Fitting a nanobody to a helix-and-loop patch on pyroglutamyl-peptidase I

This site on pyroglutamyl-peptidase I from Atopobiaceae mixes leucines, alanines and prolines with acidic side chains and arginines. A binder has to cover the greasy parts while leaving the charged groups either paired or in water. Every structure and binding effect here is computed, and none is measured.

Target: MEKILVTGFEPFGGEQTNPSWEVASTLPSAIGGRAVVCERIPVSFGRAPAAVLAAIRREDPSIVLCLGQAGGRAKVTPELVGINYADARIPDNDGAQPRGARLLEDAPDARFSTLPVRAMAQAMVDAGVPAAVSYTAGAFVCNAVLFSVLHALAESRPSVRAGFVHVPYSPEQARRLPGETPSMPVALMRRAIVSGLECACARG

Starting nanobody: EVQLVESGGGLVQAGGSLRLSCVASGITSSLPFMAWYRQPPGNERDWVATIFMDFTVYADSVKGRFTVSRDNAKNTLYLQMNSLEPEDTATYYCWDIIRDIWGQGTLVTVSS

The predicted pose of the binder on its target:
């Protein structure tokens, strides 16, 4: 049985949980006829891309979906593009804070997701979840993972399809923030990810 | 075609030091994303350290004792190993993470 690798992040920024890991670790054991395996990755420029690529080498998946949290967004957002750039406004969990630097000198400026992100976003909407394609994964660890994984797969495993989806805050997290902070139940995030992955499986 | 060749392994007494080298050939550019792994006898490969951009990260078991460095002019990755312990006995491999290429390994034996 072919595998889907889904990753989620450890907590960051004083939070005790990260919805990206809550979703990843509670997905069904199979989606679209493929086994689901999950990996928790550190919020670290130096460790996160390597952890994903090591998990890809170990699990040999046909689909890779990395999840992260984008606080302040109200929708689940499949990412179109990772960019070859890091500009961290705050340090990561290992204290790294690159300021306006290329991630990989010998790589292009950007790599598109190889997942059908427009179709995935539509599938999420059709399943009753607010969703839209995002055109920027930012310039922090999430983008570094997206770009580095896409670039490495293009170089060494071009048949593996990969992408990134950002999820909002959970309601529990939002309760500790200003009262108009957008949130989404983790169960709804999970429904979106399942629907998006079913879509990706059907299209390839 | 990129190839990686490790060297510098050998027999050393506990408390000693070794420096491993990983030389890349067939490369047209830098080594931007590299790692060291080790395989103790009869065990699986374990992560040791990663170098990415200007950052280095280490497994807890080697922090403060091992240092990764890179010389792009020589297309070489180094692993400086200090305060070696018998538990550091393993075959050490370098990994080009982007190209998914491994070297053949170099054996380090630390005697008590």
């Amino acid at each position: 049985m072919e595998k889907i690798l889904v990753t989620g992040f450890e907590p960051f920024g004083g939070e005790q949980t990260n919805p990206s890991w809550e979703v990843a670790s509670t997905l069904p054991s199979a989606i679209g006829g493929r086994a689901v395996v999950c990996e928790r990755i550190p919020v670290s420029f130096g460790r996160a891309p390597a952890a994903v690529l090591a998990a890809i080498r170990r699990e040999d998946p046909s689909i890779v979906l990395c999840l992260g949290q984008a606080g302040g967004r109200a929708k689940v957002t499949p990412e179109l593009v990772g960019i070859n750039y890091a500009d961290a406004r705050i340090p990561d969990n290992d204290g790294a804070q690159p300021r306006g630097a290329r991630l990989l000198e010998d790589a292009p400026d950007a790599r598109f997701s190889t997942l059908p992100v427009r179709a995935m976003a539509q599938a999420m909407v059709d399943a009753g979840v607010p969703a839209a394609v995002s055109y920027t994964a930012g310039a922090f660890v999430c983008n570094a993972v997206l770009f580095s994984v896409l670039h490495a797969l293009a170089e060494s495993r071009p048949s593996v399809r990969a992408g990134f989806v950002h999820v909002p805050y959970s309601p529990e997290q939002a309760r500790r923030l200003p009262g108009e902070t957008p949130s989404m139940p983790v169960a709804l995030m999970r429904r979106a990810i399942v629907s998006g992955l079913e879509c990706a499986c059907a299209r390839g | 075609e990129v190839q990686l060749v490790e060297s510098g392994g050998g027999l050393v007494q506990a408390g000693g030091s070794l420096r491993l080298s990983c030389v890349a050939s067939g490369i047209t550019s830098s080594l931007p994303f590299m790692a060291w792994y080790r395989q103790p006898p009869g065990n699986e490969r374990d992560w040791v350290a990663t170098i990415f951009m200007d950052f280095t990260v280490y497994a807890d078991s080697v922090k403060g004792r091992f240092t990764v460095s890179r010389d792009n002019a020589k297309n070489t990755l180094y692993l400086q190993m200090n305060s070696l312990e018998p538990e550091d006995t393993a075959t050490y491999y370098c990994w080009d993470i982007i190209r998914d290429i491994w070297g053949q390994g170099t054996l380090v034996t630390v005697s008590s």

Numbering is sequential along each chain, with no antibody scheme. Substitutions are always in the binder, and each step is compared with the current lead, initially the starting nanobody.

The predicted effect of T50Q/M53F on binding is strongly negative. In CDR2, T50 grazes the target's G46 and M53 rests on its L103. Both replacements are bulkier and may crowd the interface, but the variant has no reliable pose to check this against.

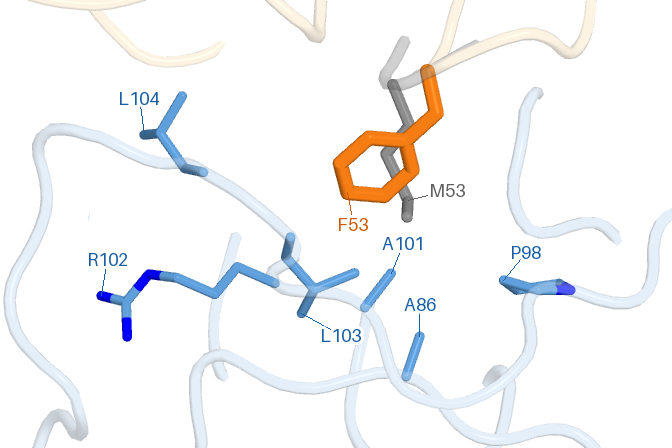
M53F near target P98, A101 and L103, with the old side chain gray, the new one orange and target residues blue. Here and below, any dashes link polar atoms that lie close in one sampled model; the text follows the consensus of the predictions, so the two can differ.

S29N/P32I/D100T leaves the nanobody a much weaker predicted binder. N29 keeps the hydrogen bond to target D106, though S30 loses its bonds there, and I32 shifts from target L104 to E105. In CDR3, D100's salt bridges to target R57 and R157 give way to a hydrogen bond with S156, probably a poor trade.

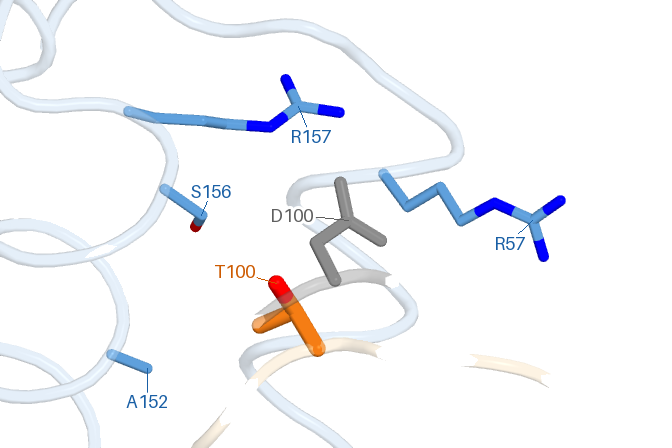
D100T beside target R57, S156 and R157.

Once S30G/F33I/F52E is in the sequence, expected affinity is far lower. No trustworthy pose emerges. Originally S30 hydrogen-bonds to target D106, F33 covers P49 and A50, and F52 lies against F45, G46, L103 and L104. A carboxylate in that greasy setting is a likely liability.

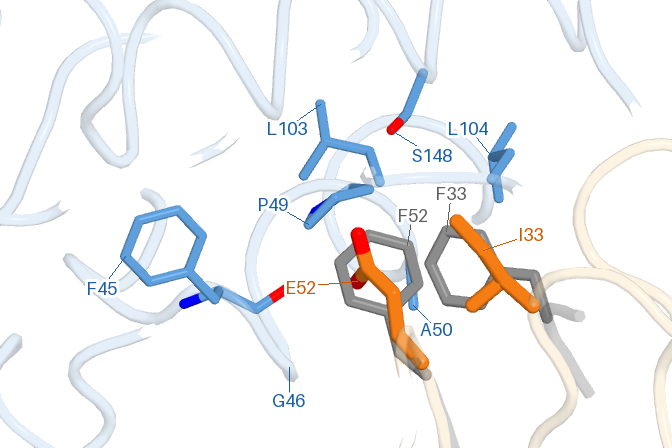
F52E and F33I among target F45, P49, A50 and L104.

Once P32S is made, the modelled interaction is strengthened, and this becomes the current lead. The CDR1 proline sits against target L104, which serine only brushes, but F33 now reaches target L53 and F52 reaches P49. A small, less constrained residue may let both rings settle better.

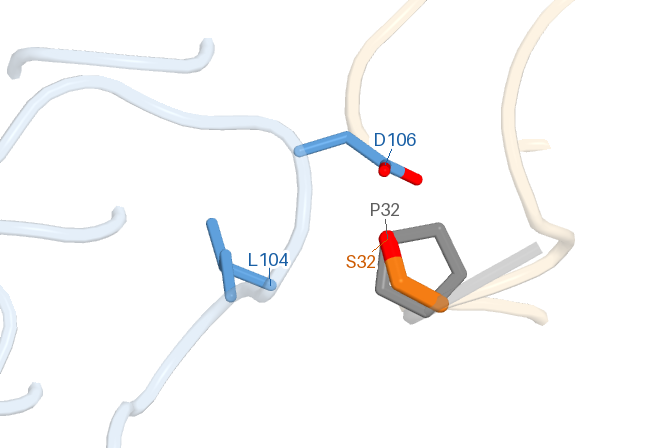
P32S next to target L104 and D106.

With V57A/D100N, predicted binding suffers. The shorter A57 keeps target R47 but loses G46. N100 is close to aspartate in shape but uncharged, and merely skims the target's R57 and R157. A new salt bridge from binder R99 to target D106 apparently does not compensate.

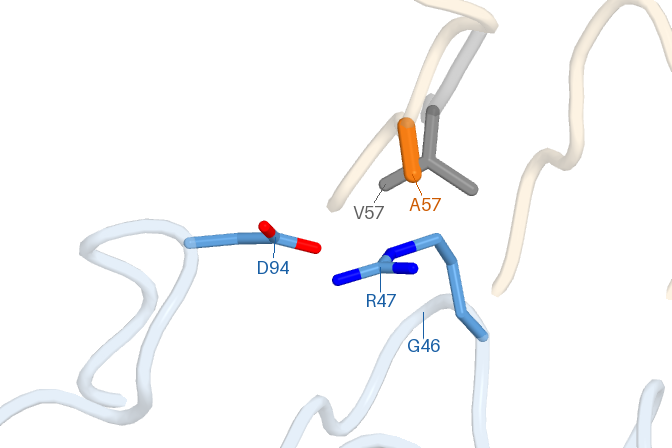
V57A near target G46 and R47.

Carrying S29H/S30K/F55R, the nanobody is predicted to bind about as well as the current lead, which stays. H29 remains marginal at target D106, and K30 keeps the backbone hydrogen bond to it, which needs no particular side chain. In CDR2, R55 retains target A96 but gives up F45 and P98, suggesting that this ring is dispensable.

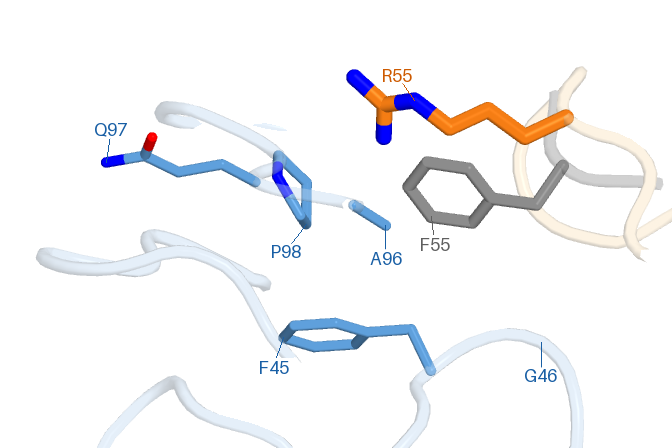
F55R by target F45, A96 and P98.

The computed effect of S32T/F52L is sharply negative. T32, like serine, makes only glancing contact. F52 spans target F45, P49, L103 and L104, whereas leucine holds just F45. Hydrophobicity without the ring's reach seems insufficient, although threonine's branch may also contribute.

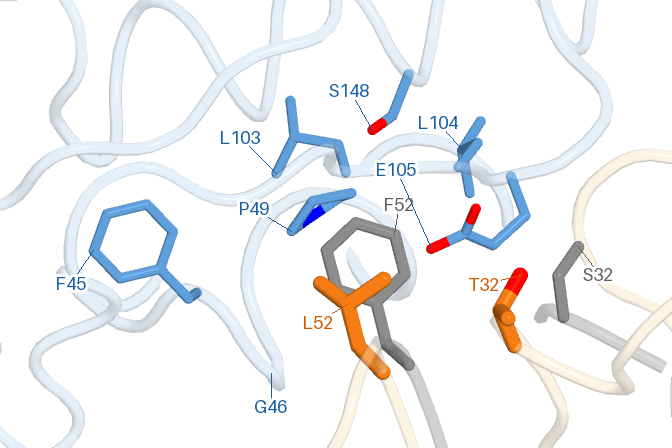
F52L and S32T with target F45, P49, L103 and L104.

F33Y/V57S leaves a weaker predicted binder. Y33 gains hydrogen bonds to the target backbone at G46 and A50 but loses L53, while F52 slips off target P49. S57 drops target G46, as alanine did. Either substitution could be responsible, and the added hydrogen bonds do not rescue the pair.

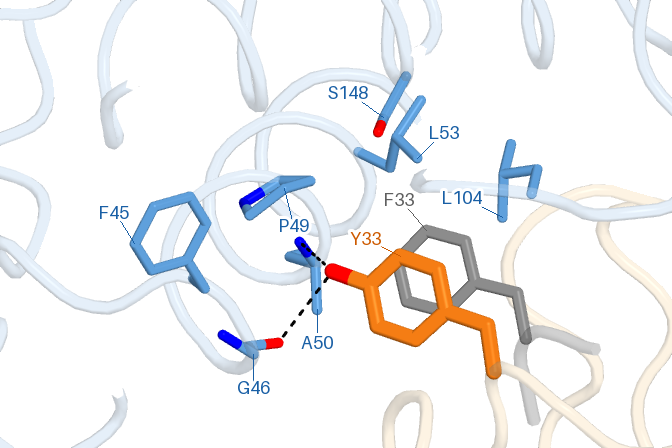
F33Y among target G46, P49, A50 and L53.

With S30R/I97L in the sequence, predicted affinity is higher, and both are carried forward. R30 keeps the backbone bond to target D106 and lies along E105, an acidic neighborhood that should suit arginine. In CDR3, I97 touches target L53, and leucine, branching farther out, adds A50. The credit cannot be divided.

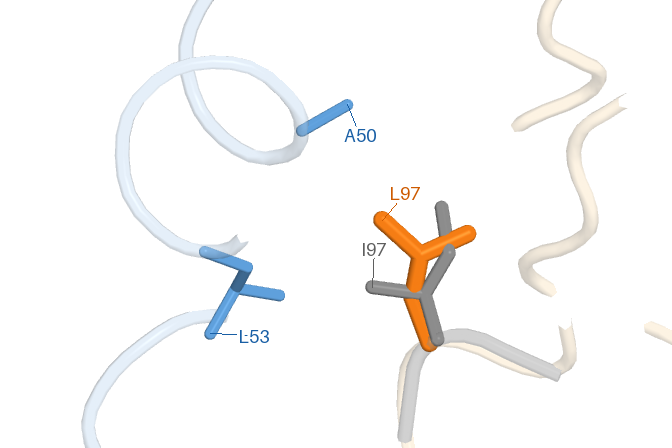
I97L against target A50 and L53.

Once S29V/F33L/F55G is made, the modelled interaction is undermined. V29 leaves target D106, and G55 abandons F45, A96 and P98. Of the target surface under F33 (P49, A50, L53 and L104), leucine keeps only P49. R30 gains a salt bridge to target E105 but loses its backbone bond to D106.

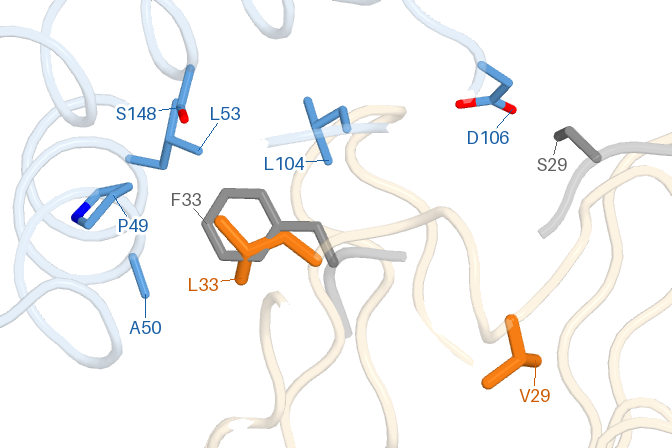
F33L and S29V with target P49, L53, L104 and D106.

With L97Q alone, computed binding suffers. Glutamine still reaches target A50 but loses L53. Its polar amide is presumably a poor partner for that leucine, which argues for a hydrocarbon side chain here.

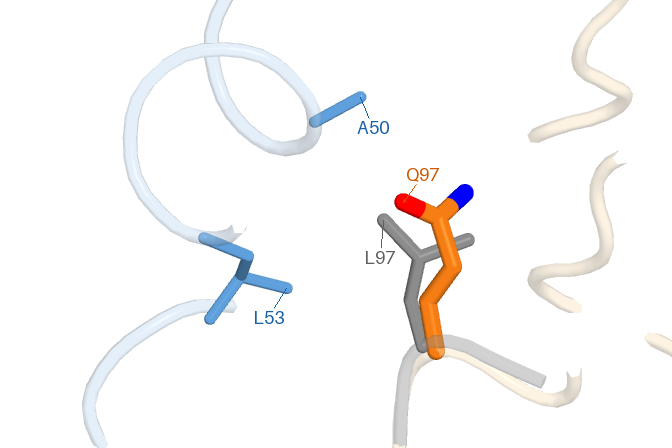
L97Q beside target A50 and L53.

Carrying L31I/F55L/I98V, the nanobody is predicted to bind more strongly, and becomes the current lead. Neither residue at 31 has a lasting target contact. L55 keeps target F45 and A96 and trades P98 for G46. V98 keeps target H151 and E155, loses A152 and gains a backbone hydrogen bond to S156, perhaps because the smaller side chain lets CDR3 approach. No substitution is isolated.

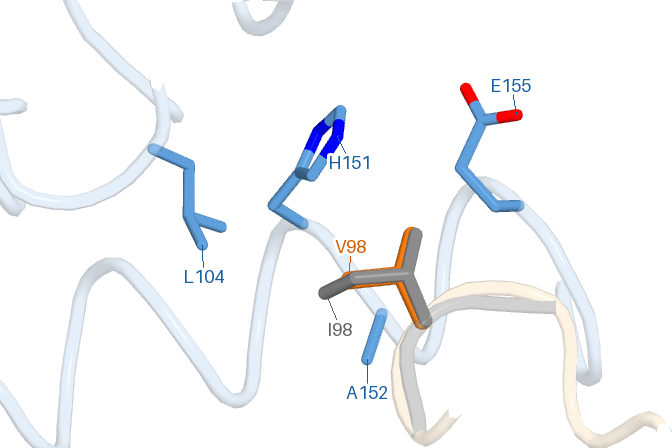
I98V near target H151, A152 and E155.

The predicted effect of S32W/V98S is heavily negative. The bulky W32 lies on target E105, as isoleucine did at this position. S98 loses valine's packing on target H151 and E155 and the bond to S156, and binder W95 comes off target L53. Too much bulk in CDR1 and too little in CDR3 are both plausible causes.

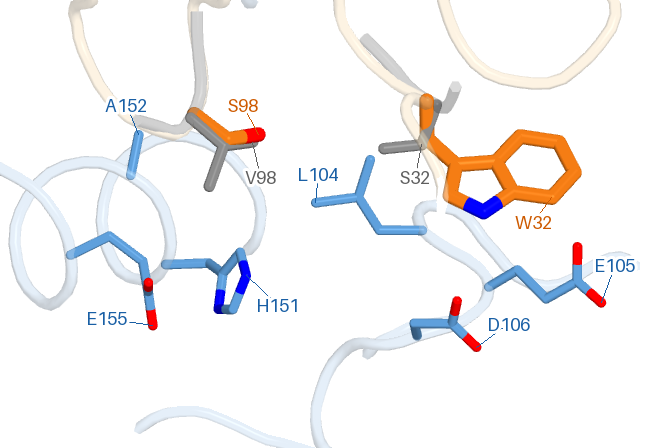
V98S and S32W with target E105, H151 and E155.

S29K/F52Y leaves a roughly equal predicted binder, so the current lead stays. K29 exchanges serine's hydrogen bond to target D106 for one to the E105 backbone. Y52 keeps target F45 and P49, loses L103 and L104, and adds G46 and a hydrogen bond to S148. Keeping the ring and satisfying the hydroxyl may be what makes this tolerable.

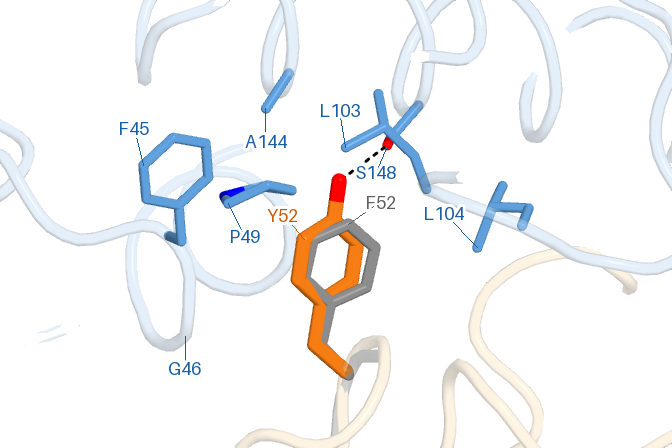
F52Y among target F45, P49 and S148.

Once R30K/F33P/R99I is in the sequence, expected affinity is much lower. K30 loses the backbone bond to target D106, and position 99 only skirts S156 either way. P33 keeps just L104 of the ring's target patch, and binder F52, W95 and V98 also shed contacts. Since K30 was tolerated earlier, proline is the likelier culprit.

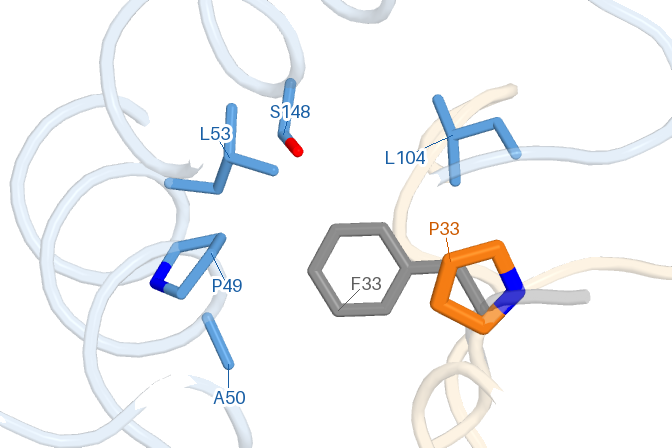
F33P facing target P49, A50, L53 and L104.

Once S29M/F33L/M53Y is made, the modelled interaction is badly undermined. M29 loses the hydrogen bond to target D106, and L33 hardly reaches L53 and L104. Y53 keeps target L103 but trades P98 for A101. Leucine again seems unable to replace the ring at 33, though the other substitutions may share the cost.

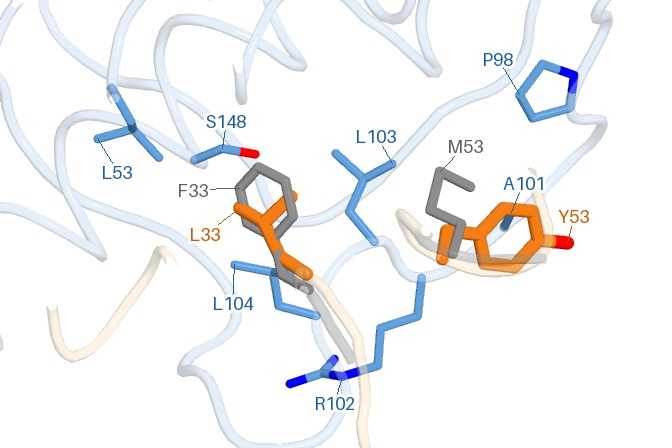
M53Y and F33L with target L53, P98, A101 and L103.

With R30S/S32G/V98I, predicted binding is essentially unaffected, and the current lead stays. S30 lacks the backbone bond to target D106, and G32 brushes L104 as serine does. I98 gives up the bond to target S156 but adds packing on L104 and A152, so gains and losses may cancel.

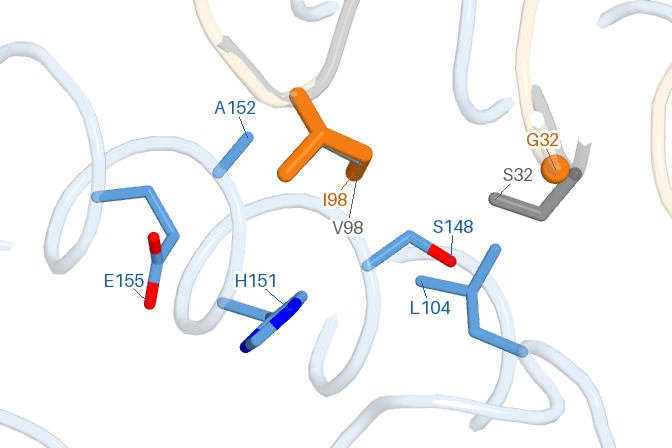
V98I and S32G near target L104, H151, A152 and E155.

The best design overall carries S30R/L31I/P32S/F55L/I97L/I98V. Its modelled interface is confident, and it is predicted to bind far better than the start.

Final nanobody: EVQLVESGGGLVQAGGSLRLSCVASGITSRISFMAWYRQPPGNERDWVATIFMDLTVYADSVKGRFTVSRDNAKNTLYLQMNSLEPEDTATYYCWDLVRDIWGQGTLVTVSS

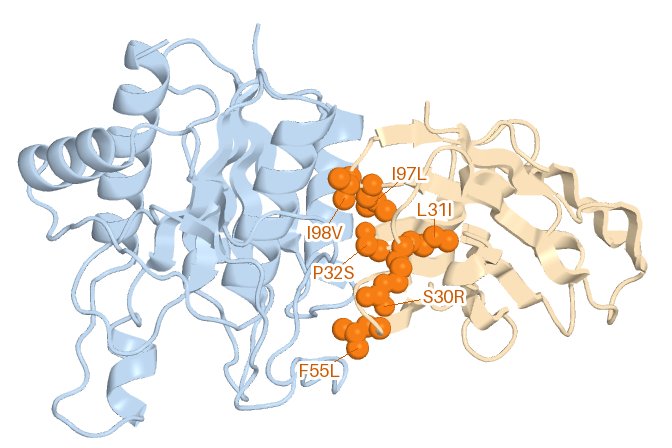
The final complex, with the target pale blue, the binder pale orange and side chains that differ from the start as orange spheres.

The predictions favor a hydrophobic center built on two binder rings: F33 over target P49, A50, L53 and L104, and phenylalanine or tyrosine at 52 against target F45 and P49. Around them they favor L97 on target A50 and L53, valine or isoleucine at 98 against H151 and E155, and V57 on G46 and R47. Binder D100 supplies the negative charge for target R57 and R157, while small serine or glycine suits position 32. Binder W47, W95 and W102 also line the interface but are never varied. Positions 29, 30 and 55 accept more variety, with S29 and R30 bonding to target D106 and L55 resting on F45 in the best design.

They disfavor replacing F33, removing the ring at 52, neutralizing D100, shrinking V57, adding bulk at 32, placing a ring at 53, or putting polar side chains at 97 or 98. Only P32S and L97Q are tested alone, so the other preferences are inferred from combinations.